An arginine stood out at the binding site on the target, a bacterial acyl-CoA binding protein. It lay on a helix, just past a short stretch bearing an isoleucine and two leucines, and the site extended to a helical patch of proline and leucines. The binder was a 94-residue helical minibinder. All structures and binding outcomes described here were computed, not measured.

Target sequence: MSDSIENNQMELGQIQQDFEQACAKARQLPDVDPSDLLDLYALYKQAVVGDASGPRPGILDLRKQAKFDAWAAIKGMPVTEAMQSYTRRINELIEELYE

Starting binder sequence: EPFSEAAFIRSVLAAAGLPDTPELRAAATAVADLYVDIELNRDDPERVARVLRAFLREFEKKQGGQELFEALFRNVERLFKETGELKAWLRSGD

In silico complex, binder last:
């Protein structure tokens, strides 16, 4: 019982630490394709803010509209899953640079 | 120098011979967003046409007429092609 609680706390702490490291690595990634930029934006917002809310940006704000739509598409994703998915995608993109 | 959205928009307005006002900055920003949307969706021309029609309708209501749009679009297109900053534009504004 107490070991299980401690393992969960350690795992959550590791997920958050990995996510923070991935965010730092993301700043150093050049030339990321737009679809990846939108996916990463959505995962980041879900991890930090949670579910998308508020009005959808209008037709004169198409960049914000695309970002909002990507974020809204993952509504309901748990914060830890968003962190893990973001981290995984950043690490994959880094690995592609070395190929 | 790192990419600056504000600097890019100033360059668009200057190239178009337009003053740097909040209204014209907003118009140029909207046109830059449209250019990027078109470039990201080139393989879906029906979507591009639908979005362009809706954009132009709203742009004429709130920003300015067809001459303003064409001047802004021409210069946005030229500057994105010259600078290669389309991805930087999409990345900014977070």
């Amino acid at each position: 019982m107490s070991d299980s609680i401690e393992n969960n706390q350690m795992e959550l702490g590791q997920i958050q630490q990995d996510f923070e490291q991935a965010c730092a690595k993301a700043r150093q990634l050049p030339d990321v394709d737009p679809s990846d930029l939108l996916d990463l934006y959505a995962l980041y917002k879900q991890a930090v803010v949670g579910d998308a809310s508020g009005p959808r940006p209008g037709i004169l704000d198409l960049r914000k509209q695309a970002k909002f739509d990507a974020w809204a598409a993952i509504k309901g994703m748990p914060v830890t899953e968003a962190m893990q998915s973001y981290t995984r995608r950043i690490n994959e993109l880094i690995e592609e640079l070395y190929e | 120098e790192p990419f600056s959205e504000a600097a890019f928009i100033r360059s668009v307005l200057a190239a178009a011979g337009l003053p740097d006002t909040p209204e014209l900055r907003a118009a140029a920003t909207a046109v830059a967003d449209l250019y990027v949307d078109i470039e990201l969706n080139r393989d879906d021309p029906e979507r591009v046409a639908r979005v362009l029609r809706a954009f132009l309708r709203e742009f004429e209501k709130k920003q300015g007429g067809q001459e303003l749009f064409e001047a802004l679009f021409r210069n946005v297109e030229r500057l994105f092609k010259e600078t290669g900053e389309l991805k930087a534009w999409l990345r900014s504004g977070d």

Each mutant was made from, and compared with, the best design at that point, called the template.

## Mutant 1: V51A/L90I

Binder Val51, in helix 3, rested against target Leu62. Binder Leu90, in helix 5, touched target Pro34 and Leu37 and made a backbone hydrogen bond to Lys67. Compared with the template, V51A/L90I was predicted to reduce affinity greatly. No reliable bound arrangement emerged, and the effects of the two changes could not be separated.

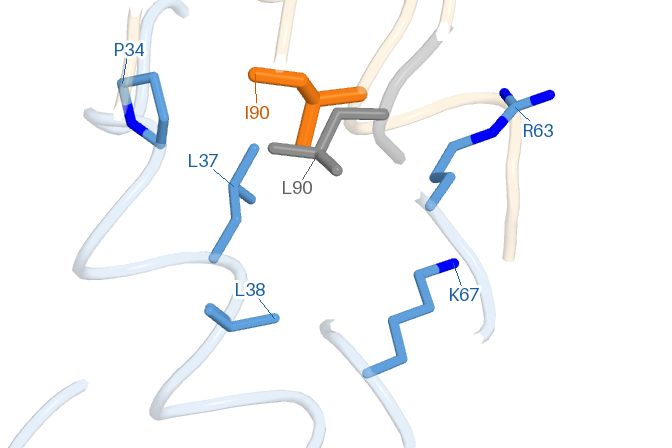
L90I near target Pro34, Leu37 and Lys67, with the old side chain in gray, the new one in orange and target residues in blue. Only one of the repeated predictions is pictured each time, with dashes for its possible hydrogen bonds; the description keeps to bonds found in a majority of the models.

## Mutant 2: L34M/F55L

Binder Leu34, in helix 2, contacted target Leu62, while Phe55, in helix 3, lay against target Ile59 and Leu60. The modelled grip of L34M/F55L loosened sharply, and the binder could not be placed with confidence. Both replacements were hydrophobic, suggesting that shape also mattered at one or both positions.

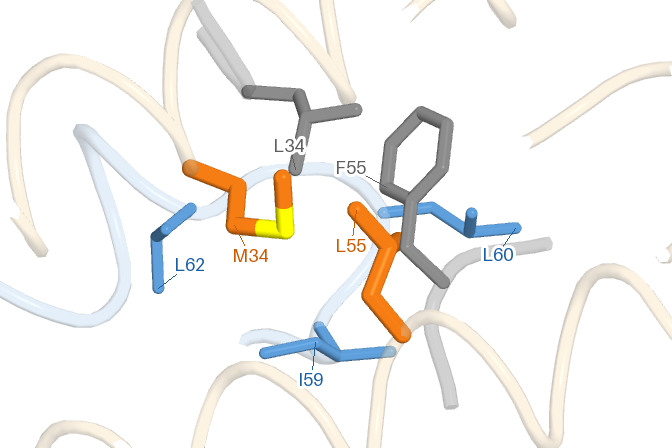
L34M/F55L beside target Ile59, Leu60 and Leu62.

## Mutant 3: L34E

L34E put a carboxylate in place of the helix 2 leucine that touched target Leu62. Swapped into the template, it severely impaired predicted binding. The complex was left uncertain, but burying a charge against a nonpolar target side chain would plausibly be costly.

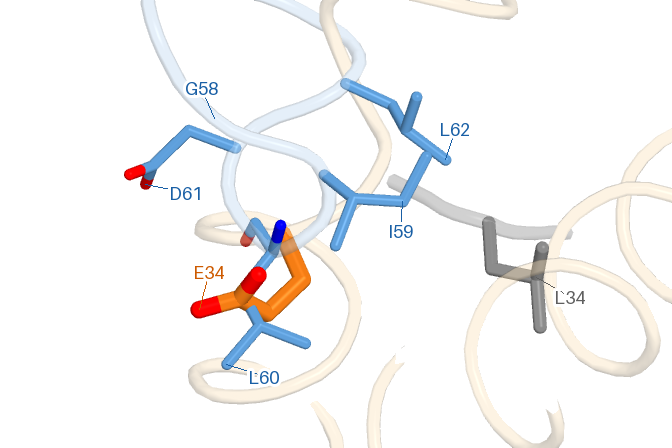
L34E, superimposed on the template's pose, with target Gly58 through Leu62.

## Mutant 4: A30W

A30W enlarged a helix 2 alanine that sat against target Leu60. Relative to the template, it was predicted to reduce affinity. Trp30 still touched Leu60, but binder Phe59 no longer did, so the bulky indole may have crowded the residues around that leucine.

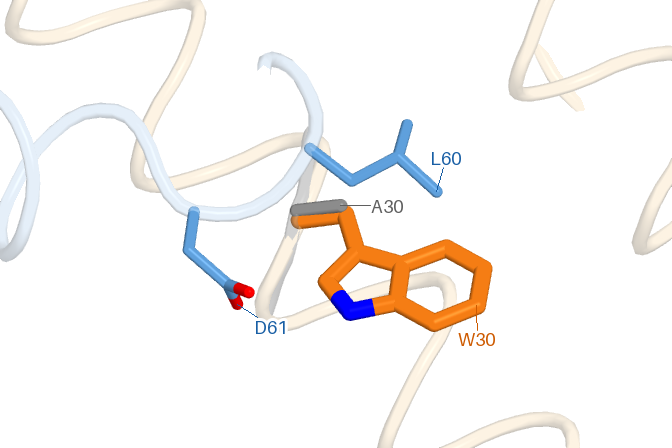
A30W next to target Leu60 and Asp61.

## Mutant 5: E5Y/A30L

Binder Glu5, in helix 1, formed a salt bridge with target Arg63, and Ala30 met target Leu60. The computed grip of E5Y/A30L was far looser, with no dependable pose. Loss of the charge pair, extra bulk at position 30, or both could have been responsible.

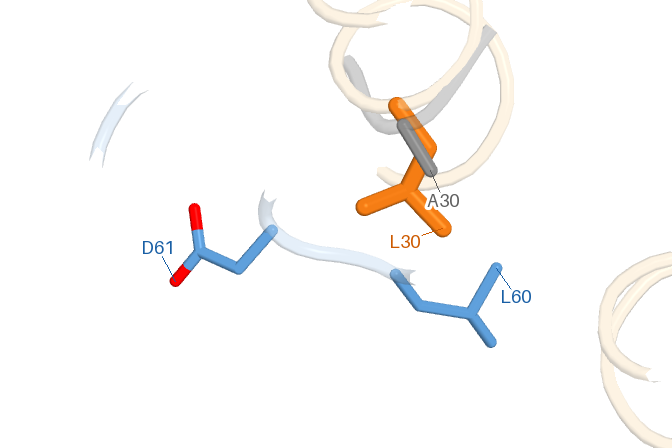
A30L with target Leu60 and Asp61.

## Mutant 6: A54M/L90V

A54M lengthened a helix 3 residue touching target Ile59, and L90V shortened the leucine that spanned target Pro34 and Leu37. Introduced together, they impaired predicted binding. Met54 stayed on Ile59, whereas Val90 kept only Pro34, losing Leu37 and the backbone hydrogen bond to target Lys67. Valine's shorter reach was a likely cause, although a cost from Met54 could not be excluded.

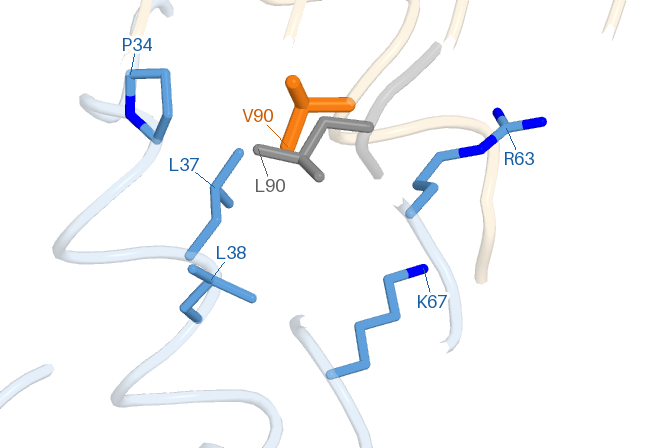
L90V among target Pro34, Leu37, Leu38 and Lys67.

## Mutant 7: E85Q/W89Y

Both changes lay in binder helix 5. Glu85 had no persistent contact with the target, while Trp89 leaned on target Arg63 and made a backbone hydrogen bond to it. E85Q/W89Y was predicted to enhance affinity and became the template.

Tyr89 kept both interactions with Arg63, and Gln85 likewise found no lasting partner, so the contacts did not explain the gain. Neither change could be credited alone.

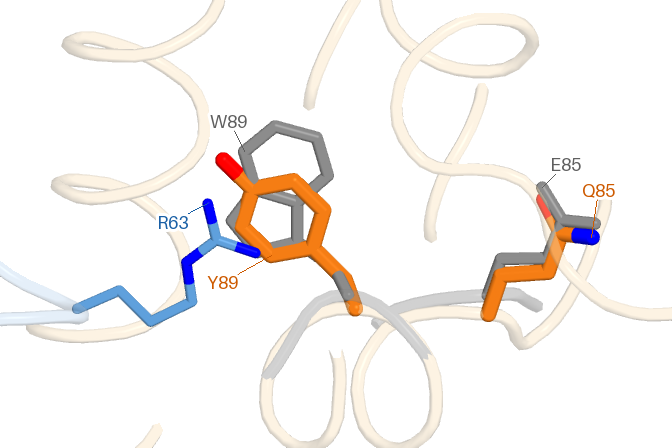
E85Q/W89Y shown with target Arg63.

## Mutant 8: Q63I

The binder's Gln63, in helix 3, only grazed target Leu60. The modelled grip of the Q63I mutant tightened, and this change joined E85Q/W89Y in the template. Ile63 now packed against Leu60. Replacing a polar amide with a branched hydrocarbon probably gave this target loop residue a more complete nonpolar surround.

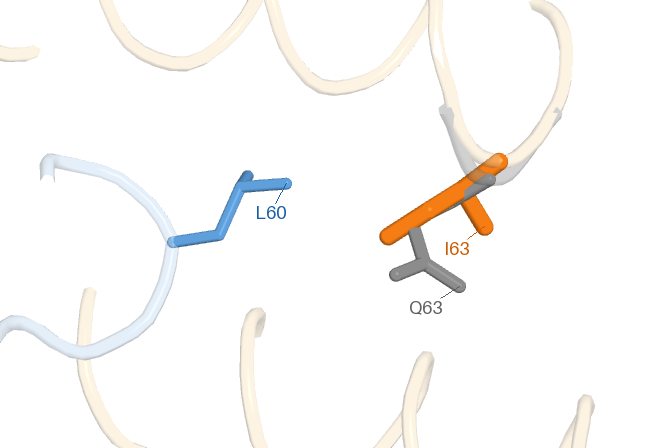
Q63I alongside target Leu60.

## Mutant 9: D33L

Binder Asp33, in helix 2, touched target Leu62 and Arg63 and formed a salt bridge with the latter, but also sat near the like charge of target Asp61. Placed in the template, D33L strongly impaired predicted binding, and no convincing complex was obtained. Any relief of repulsion was apparently outweighed by losing the aspartate's fit against Arg63.

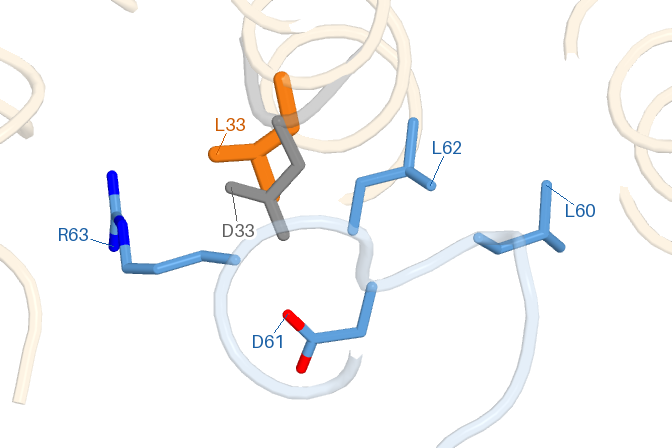
D33L facing target Asp61, Leu62 and Arg63.

## Mutant 10: G93L

Gly93, in the binder's C-terminal tail, lightly brushed target Arg63 and Lys67. G93L was predicted to lower affinity far below that of the template.

Leu93 nevertheless contacted target Arg63 and Lys64 and made a backbone hydrogen bond to Lys67, and binder Leu90 gained a contact with Arg63. These additions did not account for the result. The tail may have needed a backbone shape that glycine adopts more easily.

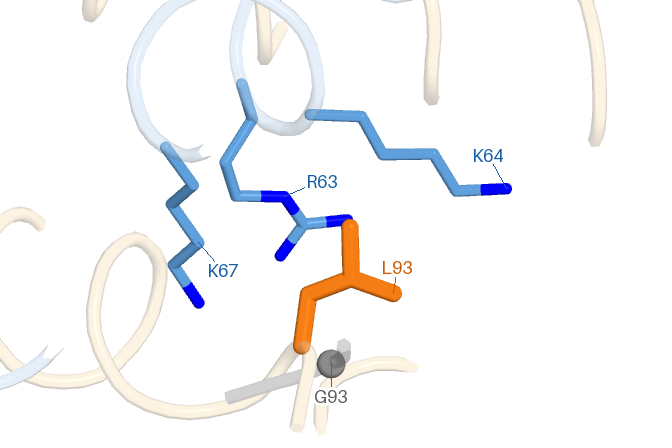
G93L near target Arg63, Lys64 and Lys67.

## Mutant 11: T29E/D33Q

In binder helix 2, Thr29 made glancing contact with target Arg63, the salt bridge partner of Asp33. The computed grip of T29E/D33Q loosened markedly.

Glu29 had no stable target contact. Gln33 touched target Asp61 and Arg63 and hydrogen-bonded to the backbone of Leu62 and Arg63, but the salt bridge was gone. In helix 5, Lys87 lost its salt bridge to target Asp31, and Leu90 lost its links to target Leu37 and Lys67. One or both changes may therefore have shifted how the whole binder sat.

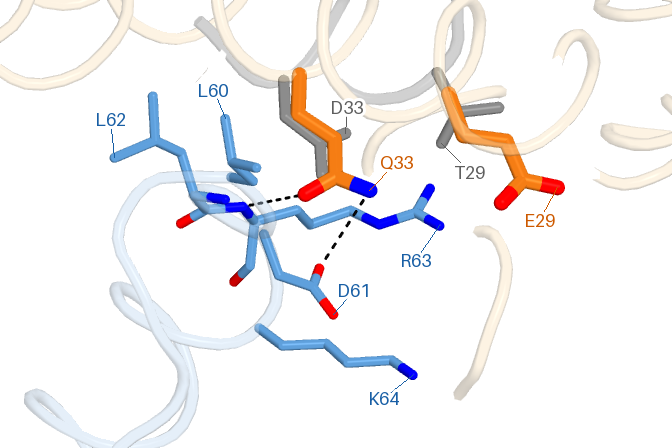
T29E/D33Q with target Leu60 through Lys64.

## Mutant 12: D33E

D33E added one methylene to the binder aspartate lying against target Leu62 and Arg63, without altering its charge. Swapped into the template, it greatly impaired predicted binding.

Glu33 retained the salt bridge to Arg63 and remained near target Asp61, but traded packing against Leu62 for a hydrogen bond to its backbone. Binder Leu90 again lost target Leu37 and Lys67, and Ser92 lost a hydrogen bond to Arg63. Charge alone thus seemed insufficient, and aspartate's short reach probably helped to seat the binder.

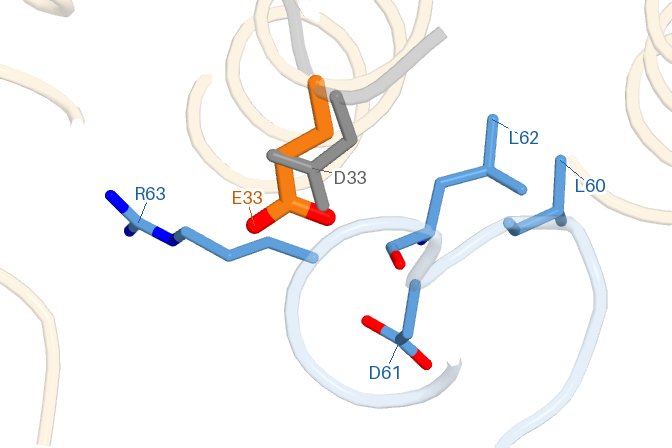
D33E beside target Asp61, Leu62 and Arg63.

## Mutant 13: V51A

V51A, now on its own, trimmed the helix 3 valine that contacted target Leu62. Compared with the template, it was predicted to reduce affinity. Ala51 no longer reached Leu62 and only skimmed target Ile59, presumably leaving a gap in the hydrophobic packing.

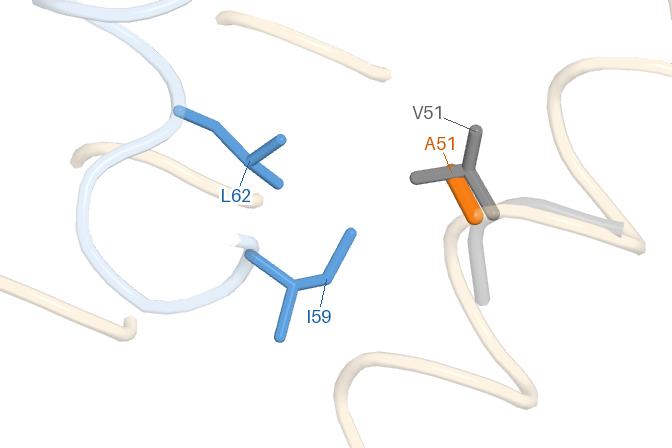
V51A with target Ile59 and Leu62.

## Mutant 14: L90R

In the template, binder Leu90 nestled among target Pro34, Leu37 and Leu38 and made its backbone hydrogen bond to Lys67. The predicted grip of L90R loosened drastically, and its placement was unreliable. A long, charged side chain was probably ill suited to this nonpolar patch, particularly with a target lysine nearby.

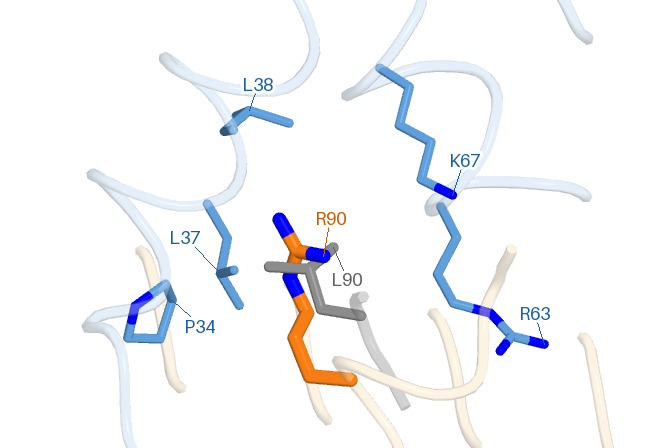
L90R amid target Pro34, Leu37, Leu38 and Lys67.

## Mutant 15: F55L

F55L alone removed the helix 3 aromatic ring that covered target Ile59 and Leu60. In the template, this change severely impaired computed binding and gave no trustworthy pose. Leucine probably could not replace the ring's broad surface, a loss that might also have sufficed to explain L34M/F55L.

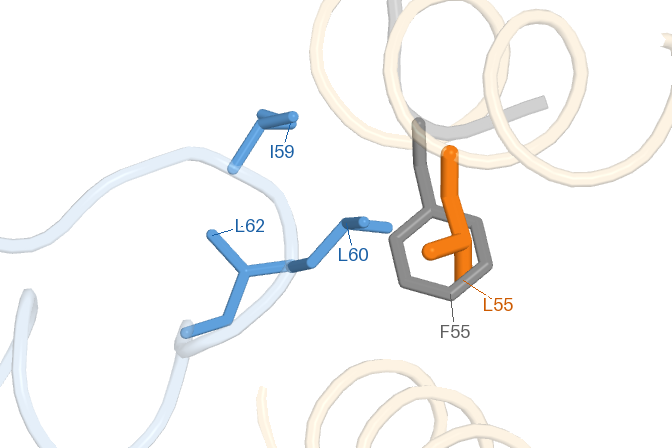
F55L, overlaid on the template's pose, with target Ile59, Leu60 and Leu62.

## Mutant 16: D33F/Y89W

Binder Asp33 and Tyr89 both lay against target Arg63, the first adding a salt bridge and the second a backbone hydrogen bond. D33F/Y89W, which restored the original tryptophan, was predicted to reduce affinity steeply.

Phe33 touched target Asp61 and Arg63 but could form no salt bridge, and Trp89 scarcely reached Arg63. Binder Lys87 lost its salt bridge to target Asp31 and its contact with Pro34, and Leu90 parted from target Leu37. Earlier results at position 33 made D33F the likelier cause, though it was not tested alone.

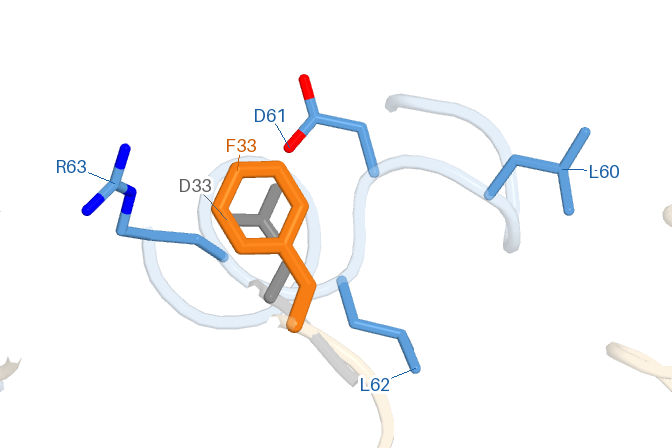
D33F next to target Asp61, Leu62 and Arg63.

## Mutant 17: F55A/E58D

Phe55 and Glu58, a turn apart on binder helix 3, both contacted target Ile59 and Leu60. The modelled grip of F55A/E58D was much looser, and no bound arrangement could be assigned confidently. Shortening both side chains probably uncovered the target loop. This agreed with F55L, but the share due to E58D was unknown.

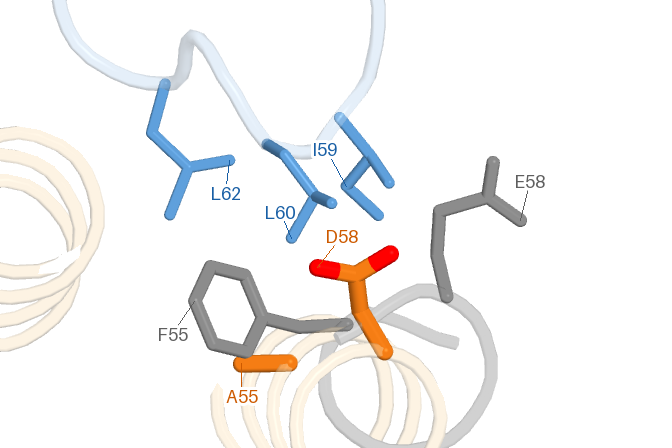
F55A/E58D near target Ile59, Leu60 and Leu62.

## The final design and what the target favored

The best design was mutant 8, which carried Q63I/E85Q/W89Y. It had a confidently modelled interface and was predicted to bind far better than the starting design.

Final binder sequence: EPFSEAAFIRSVLAAAGLPDTPELRAAATAVADLYVDIELNRDDPERVARVLRAFLREFEKKIGGQELFEALFRNVERLFKETGQLKAYLRSGD

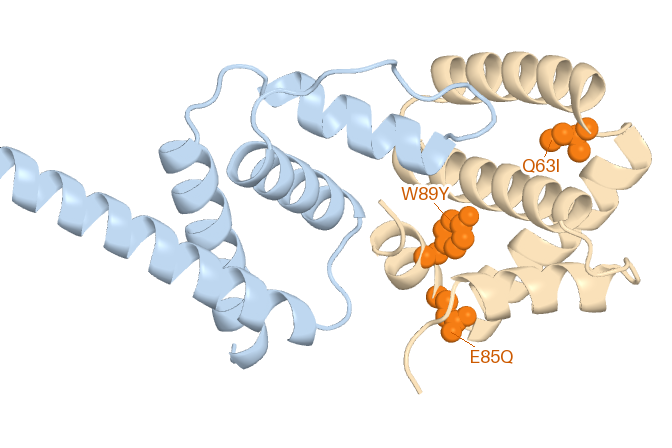
The final complex, with the target in pale blue, the binder in pale orange and the Q63I/E85Q/W89Y side chains as orange spheres.

The predictions favored a close-fitting nonpolar surface around target Ile59, Leu60 and Leu62. On the binder, this meant an aromatic Phe55, aliphatic Leu34 and Val51, and a small Ala30. Ile63 extended that surface at Leu60 and gave the one gain traceable to a single change.

Around target Arg63, they favored the short, acidic binder Asp33, for which even glutamate was a poor substitute. Glu5, Tyr89 and Ser92 also engaged this arginine, although none was changed alone, and Tyr89 was favored as a pair with Gln85.

At target Pro34, Leu37 and Leu38, leucine remained the preferred residue at binder position 90, with the caveat that isoleucine and valine were tried only alongside other changes. Nearby, binder Lys87 paired with target Asp31 and Asp33, and Arg91 hydrogen-bonded to the backbone of target Ala26 and Leu29. Neither was varied.

The predictions argued against placing charge at binder positions 34 and 90, shrinking Val51 or Phe55, replacing Asp33, and adding bulk at Ala30 or Gly93, even where a larger side chain made new contacts.